# Substitutions in a minibinder against an HTH cro/C1-type domain-containing protein

The target is an HTH cro/C1-type domain-containing protein.

Target sequence: MRISYNPLWKLLIDREMNKKELRELSGISTASIAKLGKGENITTDVLLRICTALNCQISDIMETVPDAESEEQSDNADTGGIE

Starting binder sequence: SSLAEELARARREYRRARRRARRRYPSVRGSPLFRNYLSMLRIAKKVAARVRYYKRAGKRRALALAIRIQRAVMERVWDLEDLLEKAEKRLAAQ

Backbone model:
Amino acid sequence: MRISYNPLWKLLIDREMNKKELRELSGISTASIAKLGKGENITTDVLLRICTALNCQISDIMETVPDAESEEQSDNADTGGIE
Amino acid sequence: SSLAEELARARREYRRARRRARRRYPSVRGSPLFRNYLSMLRIAKKVAARVRYYKRAGKRRALALAIRIQRAVMERVWDLEDLLEKAEKRLAAQ
Repeated sequence: MRISYNPLWKLLIDREMNKKELRELSGISTASIAKLGKGENITTDVLLRICTALNCQISDIMETVPDAESEEQSDNADTGGIE
Repeated sequence: SSLAEELARARREYRRARRRARRRYPSVRGSPLFRNYLSMLRIAKKVAARVRYYKRAGKRRALALAIRIQRAVMERVWDLEDLLEKAEKRLAAQ
């Protein structure tokens, strides 16, 4: 099991917010944004700052997923028809 | 609304976003970096139009794929905005 921040990125897109706006609203560092993009561990303080800024719960910005090395995304190969 | 109507909306949104980008990044707007950014913005607006259409049309499988593509495109757009901001600040400071 590993942590994914994919829910966070989806939330930003839904709110038409970019990473710069998230940084400005939450006060988190560019290093923290970079870690989030890489799926690396971040502190719960950073998570709380994001949730406060977005007025949401931690469950809205992160999820647990199976380990990535055993989950090749081969079903993406069937998706080349999106224009 | 139809897919054609959503794509027409996307073209208008792209033109507005291009005008804003040219005002926001006046020092770097002649660069290859800026041209790459505009290209990605155009793609982002088209993908957003497809997401809106598939959501309304109830096309669950196409919607799921379009959302995954939208996220990848927006990651690239956001990366390019960070690079443009840094390049603009460097040139404005000269």

All structures and effects described here are computed rather than measured, and may not reflect real binding.

(1) The L65R mutant is compared with the starting design, and its predicted binding is judged worse. The substitution replaces a hydrophobic side chain on binder helix 3 with a positively charged one. Neither sequence can be placed reliably on the target, so contacts cannot explain the result. The starting sequence remains the working design.

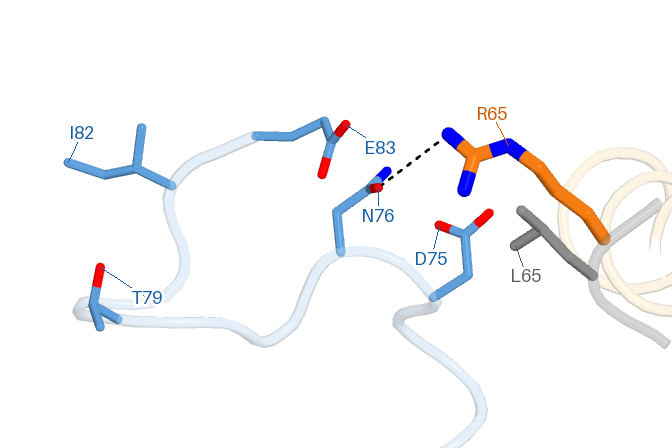
L65R, with the old side chain in gray, the new one in orange, and target Asp75, Asn76, Thr79, Ile82 and Glu83 in blue. Only one of the repeated predictions is pictured each time, with dashes for its possible hydrogen bonds; the discussion ignores those that don't recur across predictions.

(2) Mutant A62I is predicted to be affinity-lowering. Isoleucine is bulkier than alanine and less inclined to form a helix, which could be a cost in helix 3. The binding mode is uncertain both before and after, however, and the substitution is dropped.

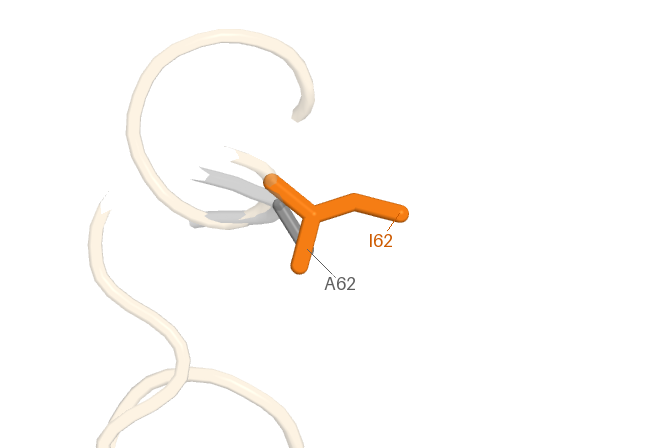
A62I in superposed binders, with no target residue near enough to be drawn.

(3) R71Q — predicted call: worse. Glutamine keeps a polar side chain at this helix 3 position but shortens it and removes its charge. There is still no dependable arrangement of the two chains from which to infer a cause, and Arg71 stays in the binder.

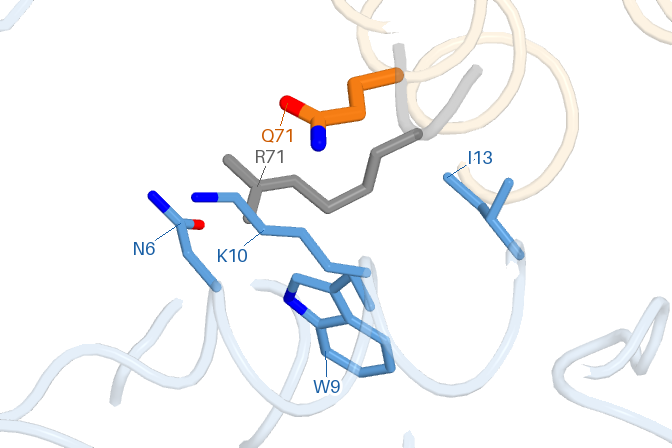
R71Q beside target Asn6, Trp9, Lys10 and Ile13.

(4) Set against the working design, the I67R mutant is judged far better in predicted binding. The binder now takes up a defined position on the target, although the new Arg67, on helix 3, makes no consistent contact with it. Direct contacts therefore do not explain the gain. One possibility is that an exposed site is better served by a charged, helix-favoring residue than by isoleucine. I67R is carried forward.

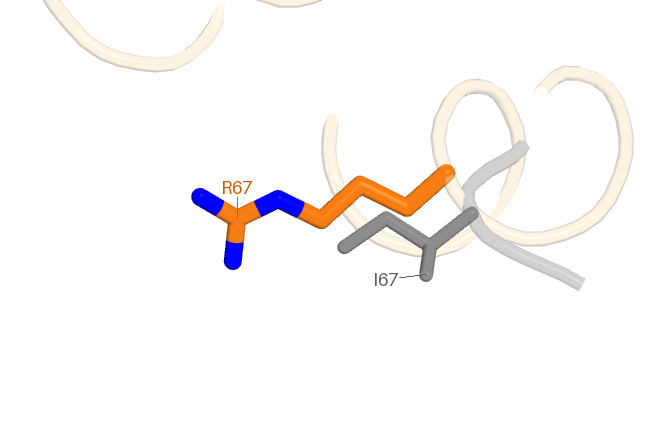
I67R, with no target residue within drawing range.

(5) Mutant R71F is expected to lower affinity. Binder Arg71 donates a hydrogen bond to target Asn6 and lies against Trp9 and Ile13. Phenylalanine instead touches target Asn6, Lys10 and Ile13, giving up the hydrogen bond and the Trp9 contact. The binder also moves, bringing its Arg67 against the similarly charged target Lys10. Either the lost contacts or this repulsion may be responsible, and the working design is unchanged.

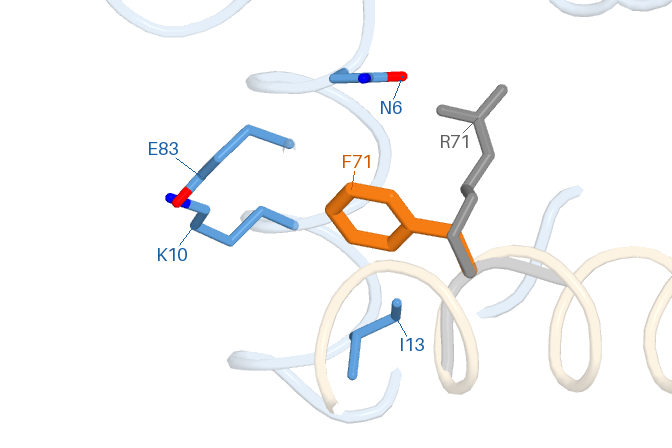
R71F in superposed binders, with target Asn6, Lys10, Ile13 and Glu83.

(6) M74W — computed call: worse. Met74, on binder helix 3, rests on target Ile13. Tryptophan keeps that contact and reaches target Glu16, but the binder is displaced and its Arg71 leaves Ile13. New salt bridges, from binder Arg24 to target Glu21 and from binder Lys45 to target Glu16, apparently do not compensate. The flexible methionine probably fits here more easily than a large, rigid ring, and it is retained.

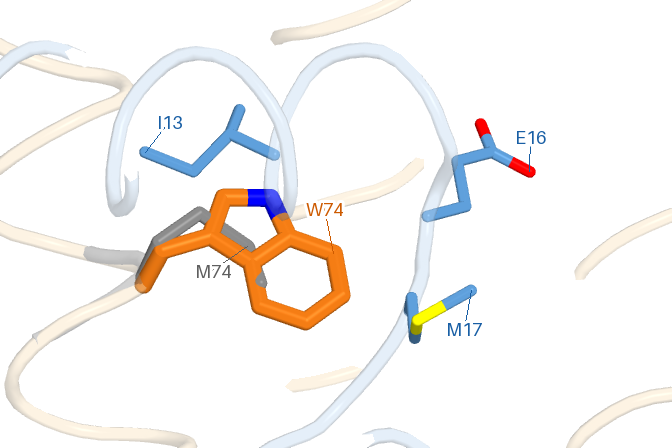
M74W in superposed binders, with target Ile13, Glu16 and Met17.

(7) The E75L mutant is compared with the working design, and its modelled binding is judged better. Glu75, on binder helix 3, has no stable partner on the target, whereas leucine lies against target Trp9. Binder Arg71 meanwhile gains packing with target Asn6 and loses it with Ile13. The likely benefit is that a nonpolar side chain covers part of the tryptophan ring, a task poorly suited to a carboxylate. The working design becomes I67R+E75L.

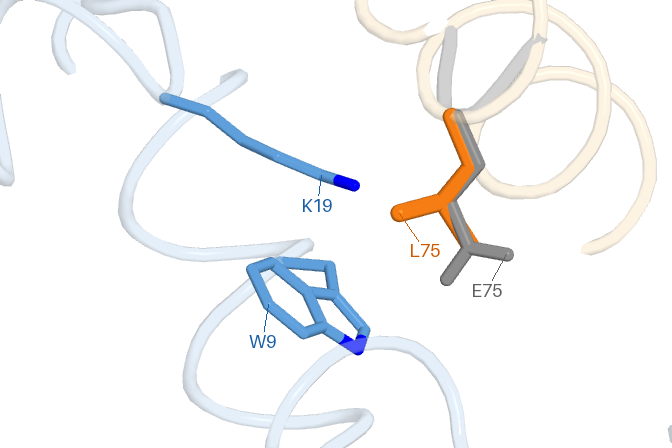
E75L in superposed binders, with target Trp9 and Lys19.

(8) Mutant E85S is predicted to be affinity-lowering. Glu85, toward the end of binder helix 3, runs alongside target Lys20 and forms a salt bridge with it. Serine, short and uncharged, maintains neither interaction, and the binder shifts. This suggests that the charge pair helps to hold this end of the helix in place. Glutamate is kept.

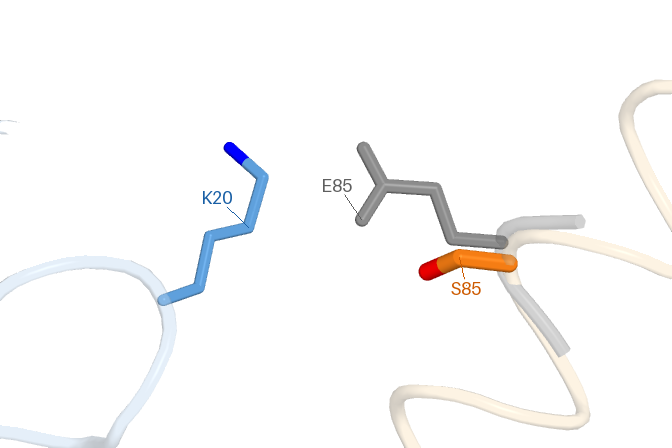
E85S beside target Lys20.

(9) Q70F — predicted call: far worse. Gln70, on binder helix 3, sits against target Ile13. Phenylalanine meets target Trp9 and Lys10 instead, and the binder adopts a different binding mode. The ring may be too bulky for the original arrangement, so that its new contacts come at the expense of the wider interface. The substitution is not adopted.

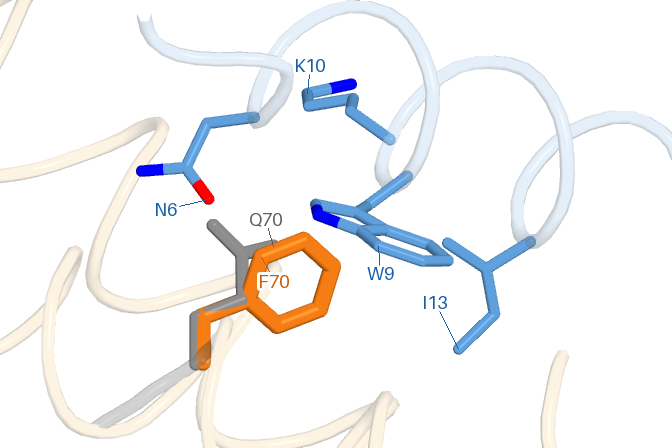
Q70F in superposed binders, with target Asn6, Trp9, Lys10 and Ile13.

(10) Relative to the working design, the predicted binding of the W78M mutant is judged far worse. Trp78, on binder helix 3, spans target Leu12, Ile13, Asn18 and Lys19, where a helix gives way to a loop. With methionine, the binder no longer has a well-defined place on the target. Hydrophobicity alone seems insufficient, probably because a slender chain cannot cover the same surface as the broad indole ring. Tryptophan stays.

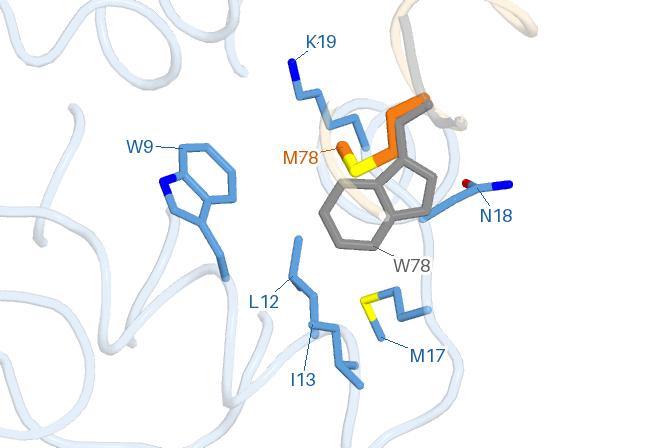
W78M in superposed binders, with target Trp9, Leu12, Ile13, Met17, Asn18 and Lys19.

(11) Mutant W78Y is expected to be strongly affinity-lowering. Tyrosine preserves an aromatic ring, yet the placement of the binder again becomes uncertain, and no counterpart to the tryptophan contacts can be identified. Together with the methionine result, this suggests that the patch around target Leu12 and Ile13 needs the size and shape of the fused rings. The working design keeps Trp78.

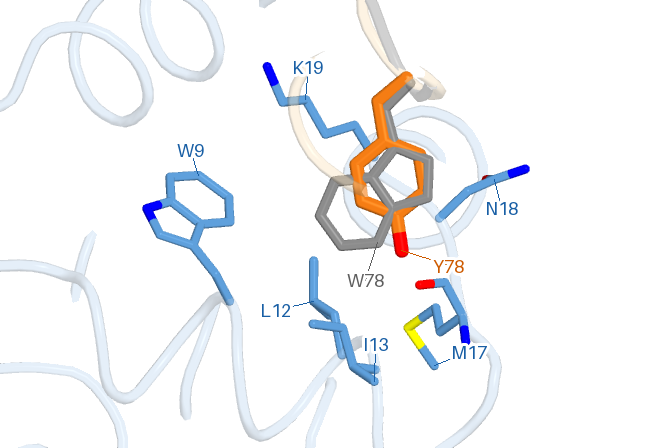
W78Y in superposed binders, with target Trp9, Leu12, Ile13, Met17, Asn18 and Lys19.

(12) R71E — computed call: far worse. In the working design, Arg71 hydrogen-bonds to target Asn6 and lies against Asn6 and Trp9, close to the positive charge of Lys10. Reversing the charge removes that repulsion, but glutamate only touches Lys10, without forming a salt bridge, and the binder moves. Losing the Asn6 and Trp9 contacts appears to outweigh any electrostatic relief. The substitution is discarded.

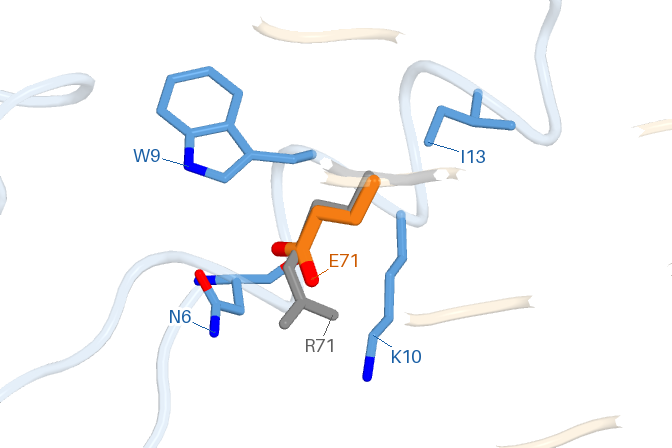
R71E beside target Asn6, Trp9, Lys10 and Ile13.

(13) The R71F mutant, now made on I67R+E75L, is judged better than the working design in predicted binding. Phenylalanine gives up the hydrogen bond but contacts target Asn6, Trp9 and Lys10, and it removes a positive charge from beside that lysine. The binder shifts, and its Asp82 gains a salt bridge to target Lys19. The same substitution is unfavorable in mutant 5, whose background differs only at position 75. Binder Leu75 may support an arrangement in which the phenyl ring can reach target Trp9. The working design becomes I67R+R71F+E75L.

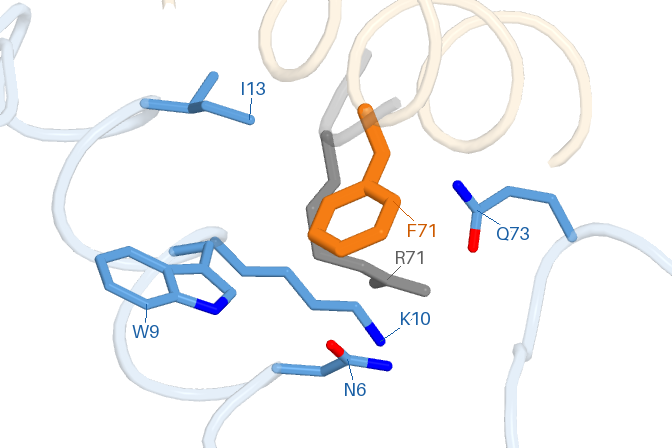
R71F beside target Asn6, Trp9, Lys10, Ile13 and Gln73.

(14) Mutant F71Y is predicted to lower affinity sharply. Tyrosine forms a hydrogen bond to target Asn6 and stays against Asn6 and Lys10, but it loses Trp9. Accommodating the added hydroxyl may draw the ring away from that tryptophan, although so small a change in contacts explains the size of the loss only in part. Binder Phe71 is retained.

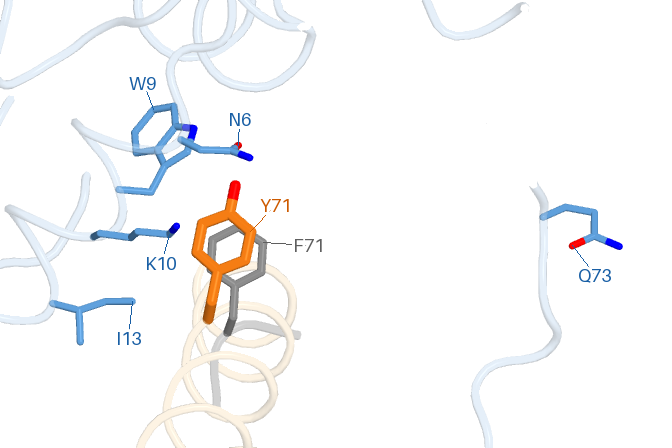
F71Y beside target Asn6, Trp9, Lys10, Ile13 and Gln73.

(15) R68Q — predicted call: no appreciable difference. Arg68, on binder helix 3, has no persistent target contact, while glutamine forms a hydrogen bond to target Asn76. Such a bond may add little because it replaces similar bonds to water. With no advantage evident, the working design keeps arginine.

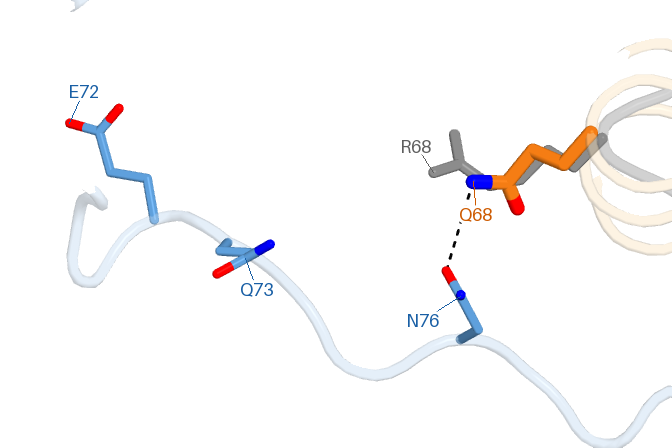
R68Q beside target Glu72, Gln73 and Asn76.

(16) The F71A mutant is compared with the working design, and its modelled binding is judged about equivalent. In place of the ring's contacts, alanine only grazes target Asn6, Trp9 and Ile13. Elsewhere, binder Arg67 comes to rest on target Lys10, and binder Leu75 on target Lys19. The salt bridge to Lys19 passes from binder Asp82 to Asp79, and binder Trp78 loses contact with target Trp9. These adjustments may offset the missing ring, which is evidently not essential. The substitution is not carried forward.

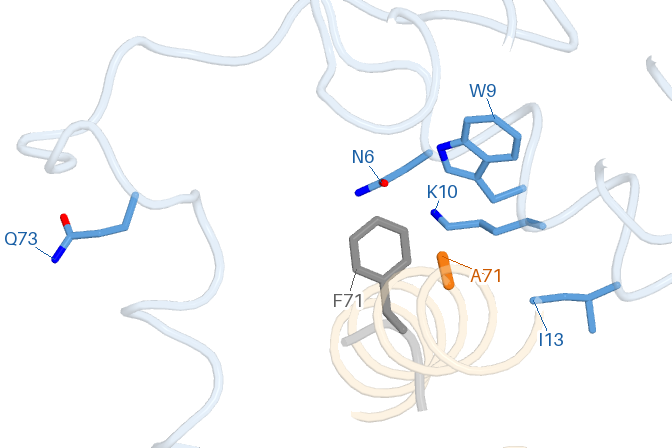
F71A beside target Asn6, Trp9, Lys10, Ile13 and Gln73.

(17) Mutant A72E is expected to be strongly affinity-lowering. Neither side chain at this helix 3 position keeps a regular contact with the target, though the binder changes position. The contacts do not account for the loss, and repulsion from the target's acidic C-terminal stretch is only a possibility. Alanine stays.

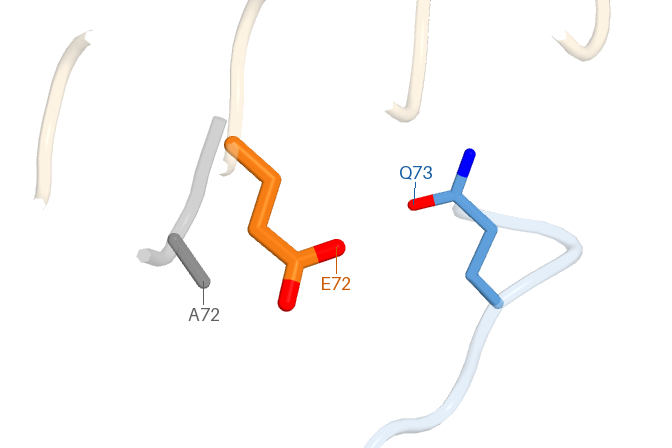
A72E beside target Gln73.

(18) L65Y — computed call: essentially no difference. Binder Leu65 only brushes target Thr79, and tyrosine finds no lasting partner. A contact appears between binder Arg24 and target Lys20, without evident benefit. Position 65 seems peripheral to the interface, and the working design is unchanged.

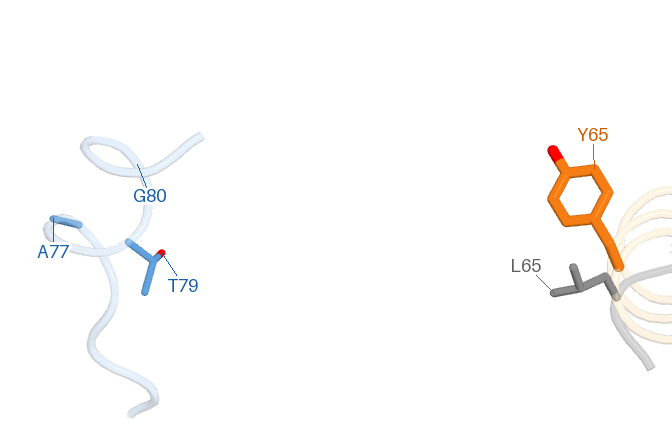
L65Y beside target Ala77, Thr79 and Gly80.

(19) Against the working design, the predicted binding of the L65A mutant is judged about the same. Alanine loses the faint contact with target Thr79, and the binder shifts at no apparent cost. Side-chain size thus seems to matter little here, although the result for L65R in the starting design cautions against assuming that any residue will do. Leucine is kept.

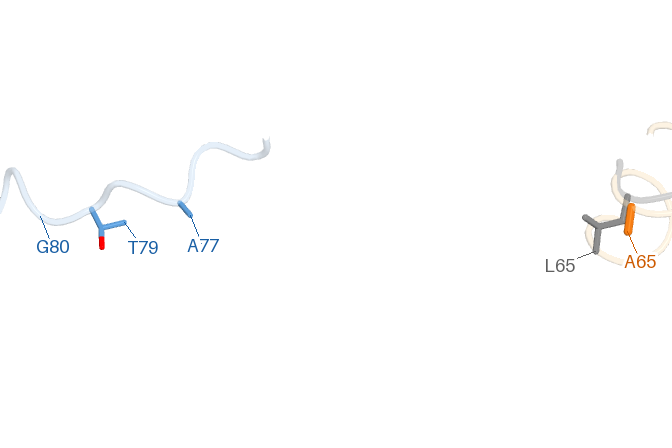
L65A beside target Ala77, Thr79 and Gly80.

The best design of the series is I67R+R71F+E75L, mutant 13. Its predicted binding is far better than that of the starting design, and its interface is modelled with confidence.

Final binder sequence: SSLAEELARARREYRRARRRARRRYPSVRGSPLFRNYLSMLRIAKKVAARVRYYKRAGKRRALALARRIQFAVMLRVWDLEDLLEKAEKRLAAQ

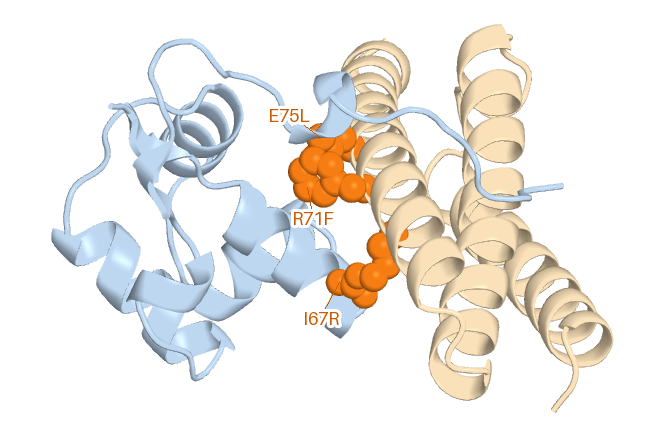
The whole final complex, with the target in pale blue, the binder in pale orange, and the side chains that differ from the start as orange spheres.

The predictions favor a binder that lays helix 3 across target Trp9 and Ile13. Binder position 78 needs tryptophan, which covers target Trp9, Leu12, Ile13, Asn18 and Lys19; neither methionine nor tyrosine replaces it. Position 75 favors a nonpolar residue such as leucine against target Trp9. Binder Gln70 and Met74 meet target Ile13, and these flexible side chains fare better than the aromatic rings tried in their place. With Leu75 present, position 71 accepts phenylalanine or alanine, both of which stay at least lightly in touch with target Trp9.

Around this core, the predictions favor complementary charges. Arginine is much preferred to isoleucine at binder position 67 and pairs with target Asp14 in the final complex, although its benefit appears before that salt bridge does. Binder Asp82 pairs with target Lys19, and binder Glu85, which bridges to target Lys20 in an earlier working design, is preferred to serine. Binder Val47, Arg50 and Ile69 also contact target Ile82, with Arg50 reaching Glu83, but their importance is untested.

The changes to avoid are a smaller residue at binder position 78, bulky rings at 70 or 74, tyrosine or glutamate at 71, and glutamate at 72. An added hydrogen bond or salt bridge does not by itself improve predicted binding, and positions 71 and 75 are best chosen together.